Researcher: The target is translation initiation factor IF-3 from the Patescibacteria group: MATDRLRINNEIRAHELRVIGAQGENLGILPLERALQAALQAGLDLIEISPSAVPPVAKIMDYGKFEYERSKKEKVARSKVKISETKEVQIKVGTGDHDMLLKAKKAAEWLAEGHRVRAELFLKGRYKGMSEEFLKERLERFLLRIPYAYKVAEPITRSPKGFAGVIERDMQAQAKREKSIDKTRIGNKTNP

The starting binder is this nanobody, numbered sequentially along its chain: QVQLVETGGGLVQAGGSLRLSCAASGSISYILIMGWFRQAPGKEREFVATIYRLVAITYYADSVKGRFTISRDNGKNMVYLQMHSLKPEDTAIYYCAASGSNGYDDPDSFDYWGQGTQVTVSS

Predicted structure:
């Protein structure tokens, strides 16, 4: 309905309408004149809500309230759409353990929110000459620090800036992991 | 899309040694971890040992620590289980397994399985 304006009251051209009353009651098929009169007697508007129906459907309702409820319904429908994105985290060969841990925790947060995580090893200077095996191993070492259950979505391969891979959450494995942790905390301190 | 083939099983006396091999082929680049599980008659499949493909970090079940060693050769796409000081309790079908998940000891996290190789340890 983004391109169509609804017709109201005297804008309506149909000769007869299926009319819905202010309380949602079905008033049947009425000539335009009687539908307008019913809306006028109720102190409301006649709104052509389905102009392509045969006969067109109209509702007796305050137009301001109708627009408010329509706008609210559209807002609720949009808020139910969750957007899964691919979030990026970048490390370098020389990245220290503390910074690695912070980035790994951020990646885990993104996984928990339903995002994919693209982890990139950025190569600068002489690190570009290191073996592919060494560089891929370095990136996998970062992945191992991520404290959330995941699976490989795209394998580690060369990228314009170095090497990158994509991971996504594994909800079943994470739920199972959380159950195991709870049992350990209740009984003995044995963490697998 | 990933095929795993085990070799090296057999009959051995208690205290003896065996070396299991697993050859992997197919979409190996999606595999994060590989390893070995085993199943004795009437029992559930249990974790034995796993290794990360690139980093080579290893995990072992408590019952095999110090006796079994997992290793890999990425040039050949092979994973090995060297077993020493074998006991009758080690008798089982040994399965090679592979996963793109970071779960290392849960058989439900492993997507690919070999057909298994029998290891029998006589007393």

Modeller: All the structures and outcomes here are computed predictions, which no measurement has verified.

Researcher: Evaluate the effect of the binder edit Leu54Tyr on affinity for the target.

Modeller: Predicted affinity increases. In CDR2, Leu54 lies against the target's helical residues Lys136 and Glu140, and its backbone hydrogen-bonds to Glu140. Tyrosine keeps all that and reaches Glu137, so broader coverage of the helix may explain the gain. The binder's Asn102 also gains a hydrogen bond to target Arg177. This mutant becomes the parent.

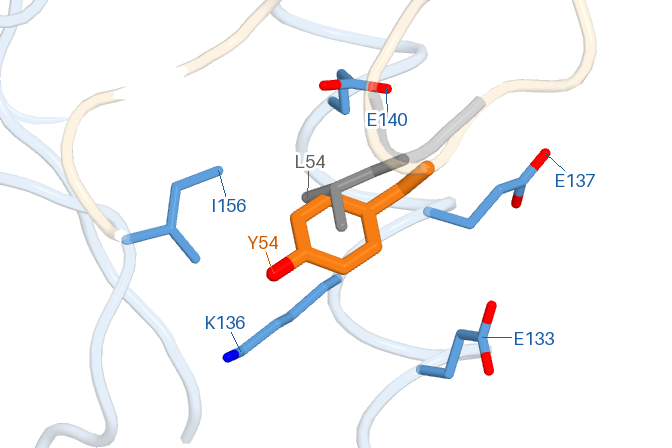
Leu54Tyr near target Lys136, Glu137 and Glu140, with the old side chain gray, the new one orange and target residues blue. These views use one predicted model apiece and draw its polar contacts as dashes; the discussion ignores those that don't recur across predictions.

Researcher: Does a mutant with Arg53Gly, Asn102Ser and Asp108Glu improve on the parent?

Modeller: No, it is predicted to be a large step backward. In CDR3, Asn102 hydrogen-bonds to the backbone of target Tyr148 and Tyr150, and to Arg177. The shorter serine holds only Tyr150, a plausible cost, though the edits aren't tested separately. Binder position 53 only grazes the target either way, and Glu108 keeps the salt bridge to target Lys176.

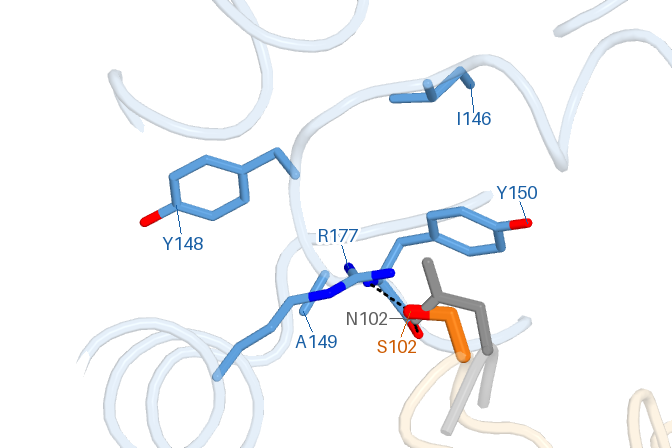
Asn102Ser with target Tyr148, Ala149, Tyr150 and Arg177.

Researcher: Is Tyr30Phe deleterious to binding?

Modeller: No, it is predicted to be neutral. Tyr30 in CDR1 rests on target Pro155. Phenylalanine adds Ala153 and Glu154, while the binder's Leu32 and Ser101 lose some packing. The hydroxyl seems dispensable, and the parent stays.

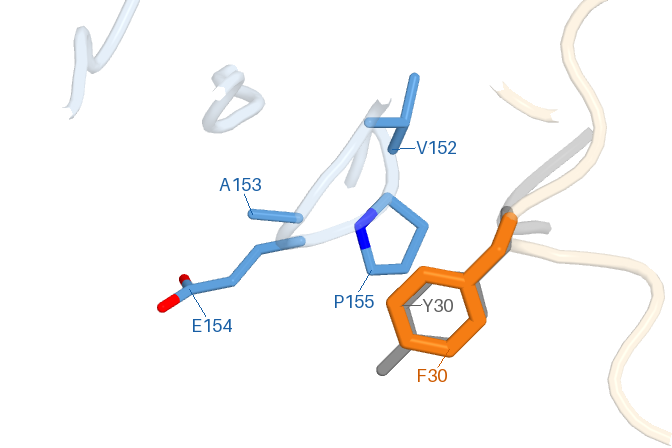
Tyr30Phe beside target Ala153, Glu154 and Pro155.

Researcher: What do Tyr30Trp, Tyr59Arg and Asn102Arg together do to affinity?

Modeller: Predicted affinity decreases, and the binder shifts on the target. Arg102 keeps its backbone pairing with target Tyr150, but trades the bonds to Tyr148 and Arg177 for the backbone of Leu144 and Ile146. The long side chain may fit asparagine's site poorly. Trp30 covers more target surface and position 59 makes no lasting contact, but neither can be cleared.

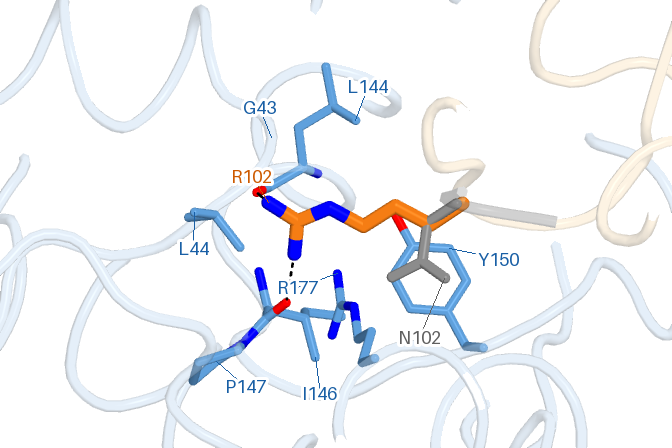
Asn102Arg near target Leu144, Ile146 and Tyr150, with the old binder laid onto the new pose.

Researcher: Is Gly100Glu an improvement on the parent?

Modeller: No, the two are predicted to be roughly equal. This CDR3 residue pairs backbone to backbone with Val152 in a target strand. Glutamate makes the same bond, and its side chain finds no steady partner.

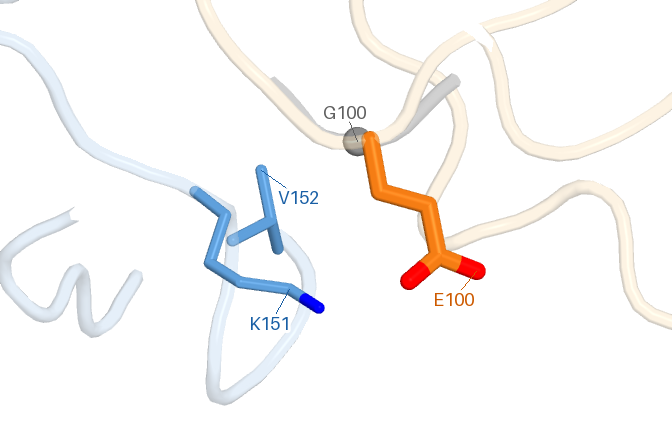
Gly100Glu beside target Lys151 and Val152.

Researcher: Does Ser29Gly harm binding?

Modeller: No, the predicted effect is neutral. Ser29 in CDR1 touches target Pro155, which glycine only brushes. The binder's Asn102 also loses its hydrogen bond to target Arg177, so neither contact looks essential.

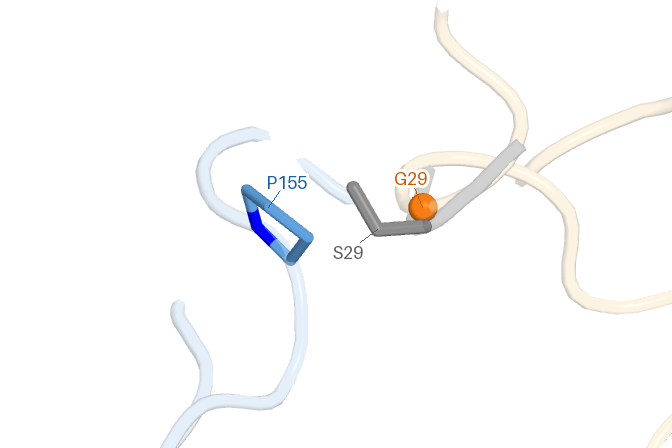
Ser29Gly next to target Pro155.

Researcher: Evaluate the effect of Gly103Ile.

Modeller: Predicted affinity increases. Gly103 in CDR3 hardly reaches target Arg177, whereas isoleucine nestles against target Ala149, Ala173 and Ile186. Covering these nonpolar groups probably helps. The binder's Tyr104 and Asp105 now also meet target Arg185, though Asn102 lets go of Ala149 and Arg177. The parent now carries Leu54Tyr and Gly103Ile.

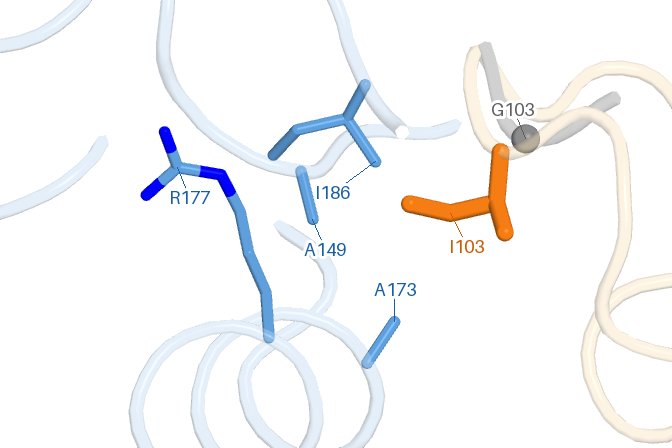
Gly103Ile among target Ala149, Ala173, Arg177 and Ile186.

Researcher: Does Ile57Leu improve on that parent?

Modeller: No, it comes out roughly equal in the prediction. Ile57 in CDR2 leans on Asn191 near the target's C-terminus, while leucine just skims target Leu144. The binder's Asp105 loses its salt bridge to target Arg185 without evident cost.

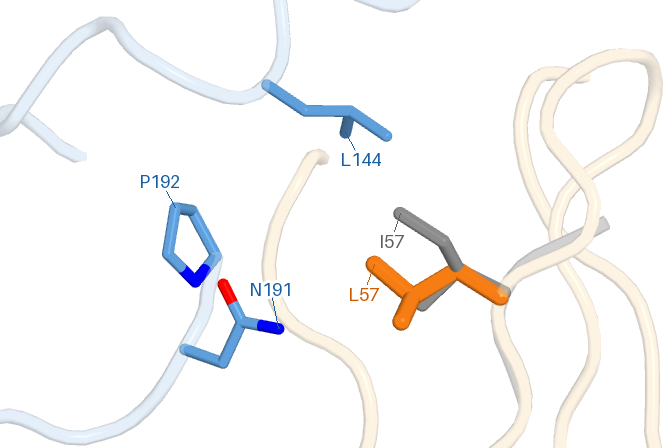
Ile57Leu near target Leu144 and Asn191.

Researcher: Is the combination of Val55Met, Gly100Tyr and Asp108Glu deleterious?

Modeller: Yes, predicted binding suffers. Met55 in CDR2 touches the same target residues as valine: Glu137, Glu140, Arg141 and Leu144. Tyr100 still pairs with target Val152, and Glu108 still bridges to Lys176. The contacts don't explain the loss.

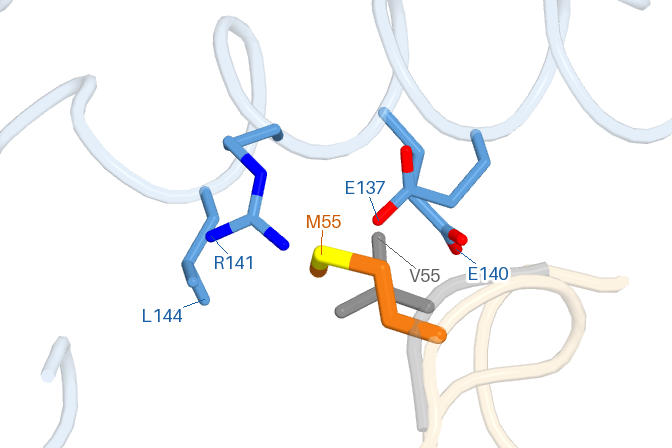
Val55Met against target Glu137, Glu140, Arg141 and Leu144.

Researcher: How do Leu32Arg, Asp105Leu and Asp108Glu affect affinity?

Modeller: Predicted affinity decreases. Leu32 in CDR1 sits against target Glu140 and Tyr150. Arginine forms a salt bridge with Glu140 but leaves Tyr150, and the binder's Tyr54 and Val55 lose their backbone bonds to Glu140. The new charge may disturb that arrangement. Leu105 also gives up target Arg185, while Glu108 keeps Lys176, so the cause is uncertain.

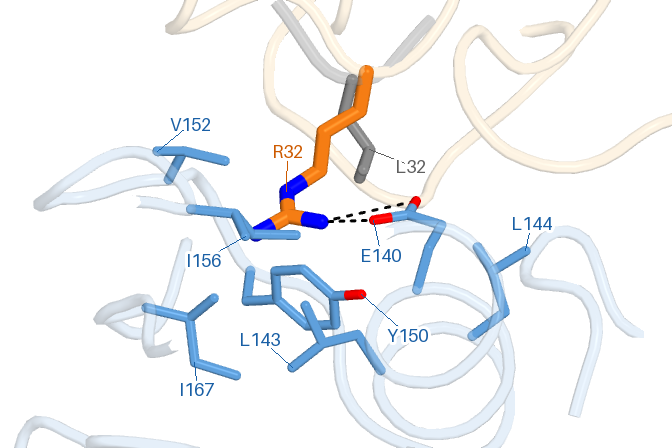
Leu32Arg among target Glu140, Tyr150 and Val152.

Researcher: Is a mutant with Leu32Asn, Tyr54Leu and Asp108Glu better than the parent?

Modeller: No, it is a predicted step backward. Asn32 hydrogen-bonds to target Glu140 but no longer touches Tyr150. Leu54 undoes the earlier gain and contacts only Glu140, and the backbone bonds from binder positions 54 and 55 disappear again. Glu108 retains its salt bridge, although it has now appeared in four losing mutants, never alone.

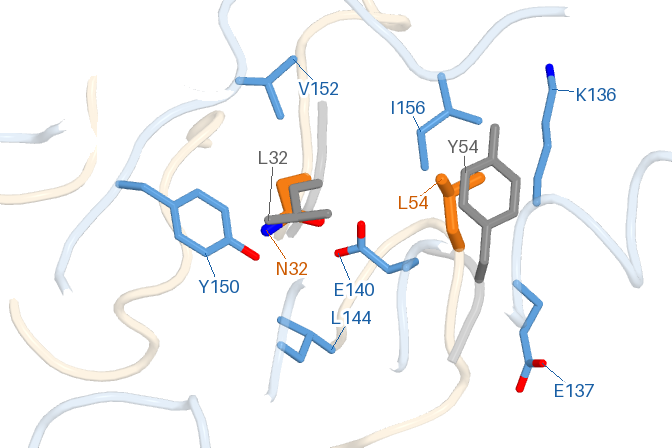
Tyr54Leu and Leu32Asn near target Lys136, Glu137, Glu140 and Tyr150.

Researcher: Are Tyr54Phe, Ile103Leu and Asp108Arg together harmful to binding?

Modeller: Yes, they are predicted to be deleterious. Phe54 preserves tyrosine's contacts, while Leu103 keeps only Ala173 of isoleucine's three target partners. Arg108 in CDR3 replaces a salt bridge with a positive charge beside target Lys176. That repulsion is a likely contributor, though it isn't isolated.

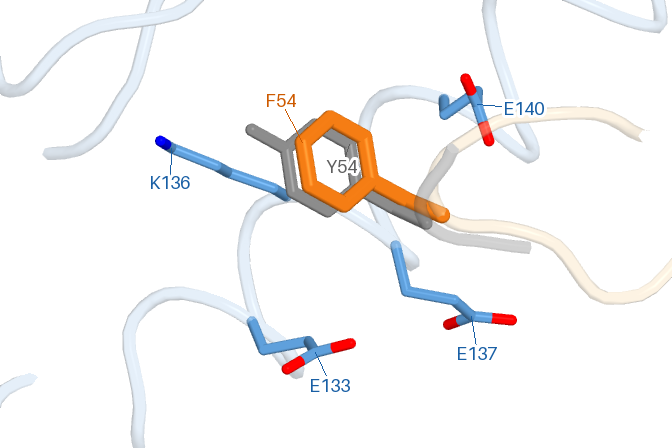
Tyr54Phe beside target Glu133, Lys136, Glu137 and Glu140.

Researcher: Evaluate Leu32Glu, Arg53Pro and Ile57Thr as one mutant.

Modeller: Predicted affinity decreases. Glu32 leaves target Tyr150 and puts a negative charge near Glu140, which probably repels it. Pro53 rests against that same glutamate, and Thr57 loses target Asn191. All three polar replacements of Leu32 have now fared worse, always alongside other edits.

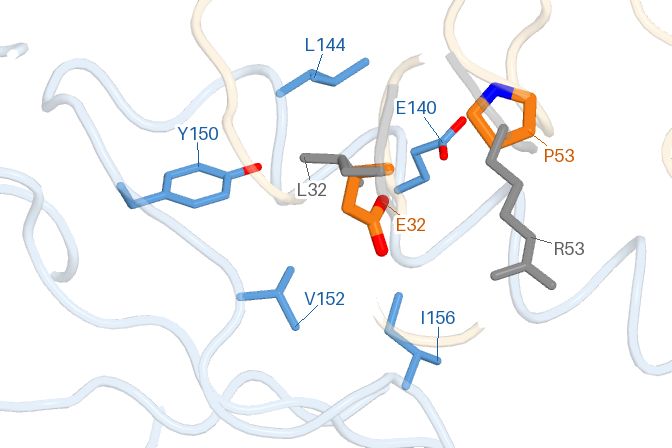
Leu32Glu and Arg53Pro around target Glu140, Leu144 and Tyr150.

Researcher: Do Tyr30Phe, Tyr59Val and Ile103Tyr improve on the parent?

Modeller: No, the prediction is a step backward. Tyr103 touches target Ala173 and Arg177 but loses Ala149 and Ile186, and the binder's Tyr104 and Asp105 stop packing against target Arg185. The ring may be too bulky here. Phe30 was neutral alone, and position 59 has no stable target contact, though an indirect effect remains possible.

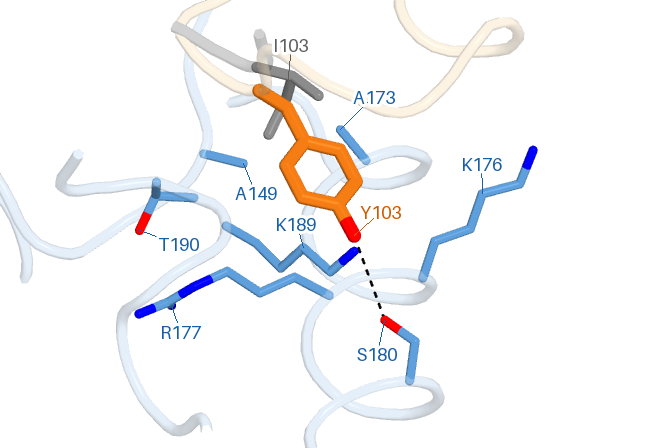
Ile103Tyr near target Ala149, Ala173 and Arg177.

Researcher: Is Ile57Tyr deleterious?

Modeller: No, it is neutral in the prediction. Tyrosine exchanges target Asn191 for Leu144, Asn188 and Lys189, and hydrogen-bonds to Arg141. However, the binder's Leu32 and Ser101 lose contacts with target Tyr150, and Val55 leaves Leu144. The gains and losses may cancel.

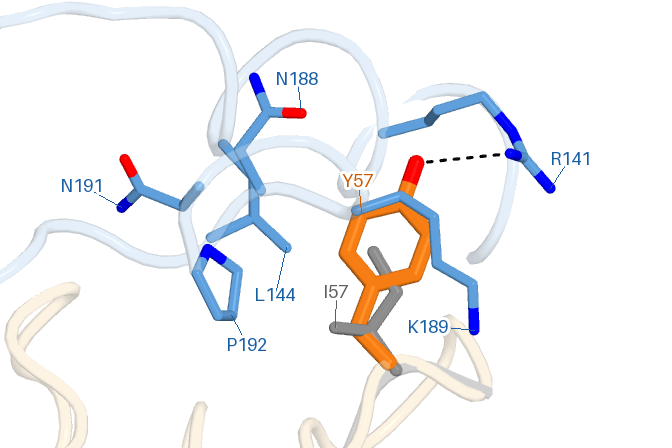
Ile57Tyr among target Arg141, Leu144, Asn188 and Lys189.

Researcher: What is the effect of Val55Ser, Ser99Thr and Ile103Leu?

Modeller: There is no discernible effect on predicted affinity. Ser55 gives up some packing but adds a hydrogen bond to target Glu140, and the binder's Arg72 gains a salt bridge to target Glu133. Position 99 has no lasting contact. Leu103 again touches only target Ala173, so it is either tolerated or compensated for here.

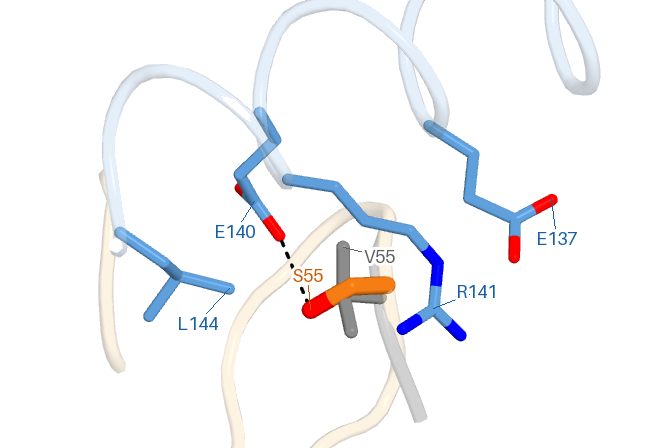
Val55Ser beside target Glu137, Glu140, Arg141 and Leu144.

Researcher: Is a mutant with Tyr30Phe, Tyr52Trp and Ile57Val an improvement on the parent?

Modeller: Yes, a predicted improvement, and all three edits are kept. Tyr52 in CDR2 touches target Leu144, while the larger tryptophan spans Glu140, Leu143 and Leu144. Val57 moves from target Asn191 onto Leu144, and Phe30 lies on Glu154 and Pro155. Better burial of the two leucines is a plausible reason, since Phe30 was neutral alone, but Trp52 and Val57 are never separated.

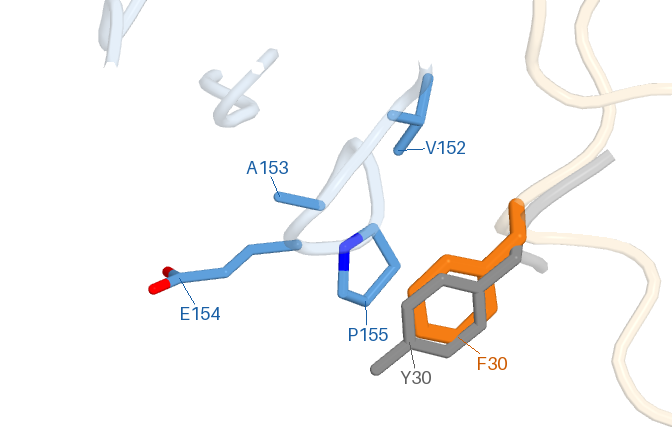
Tyr30Phe near target Val152, Ala153, Glu154 and Pro155.

Researcher: Which design is best overall?

Modeller: That last mutant, which carries Tyr30Phe, Tyr52Trp, Leu54Tyr, Ile57Val and Gly103Ile. It is predicted to bind far better than the starting nanobody, with a confidently modelled interface.

Its sequence is: QVQLVETGGGLVQAGGSLRLSCAASGSISFILIMGWFRQAPGKEREFVATIWRYVAVTYYADSVKGRFTISRDNGKNMVYLQMHSLKPEDTAIYYCAASGSNIYDDPDSFDYWGQGTQVTVSS

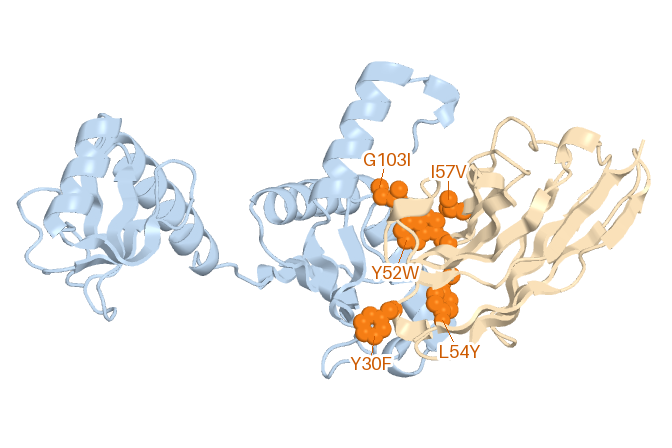
The whole final complex, with the target pale blue, the binder pale orange and side chains that differ from the start as orange spheres.

Researcher: What does this target want from a binder?

Modeller: The predictions favor covering two sites. On the target helix from Glu133 to Leu144, they favor tyrosine at binder position 54 and backbone bonds from 54 and 55 to Glu140. Tryptophan at 52 and valine at 57 come out well together over the helix's leucines.

Along the target's Tyr148 to Val152, they favor backbone hydrogen bonds from binder residues 100 to 102, with asparagine at 102, leucine at 32 and a nonpolar isoleucine at 103 beside Ala149. The binder's Asp106 and Asp108 pair with target Lys176, and Asp111 with Lys151. Binder positions 29, 30, 57 and 100 tolerate some variation.

The predictions argue against polar or charged residues at binder position 32, serine or arginine at 102, tyrosine at 103, and arginine or possibly glutamate at 108. Those warnings all come from combined edits, so they are less certain than the individual gains from Leu54Tyr and Gly103Ile.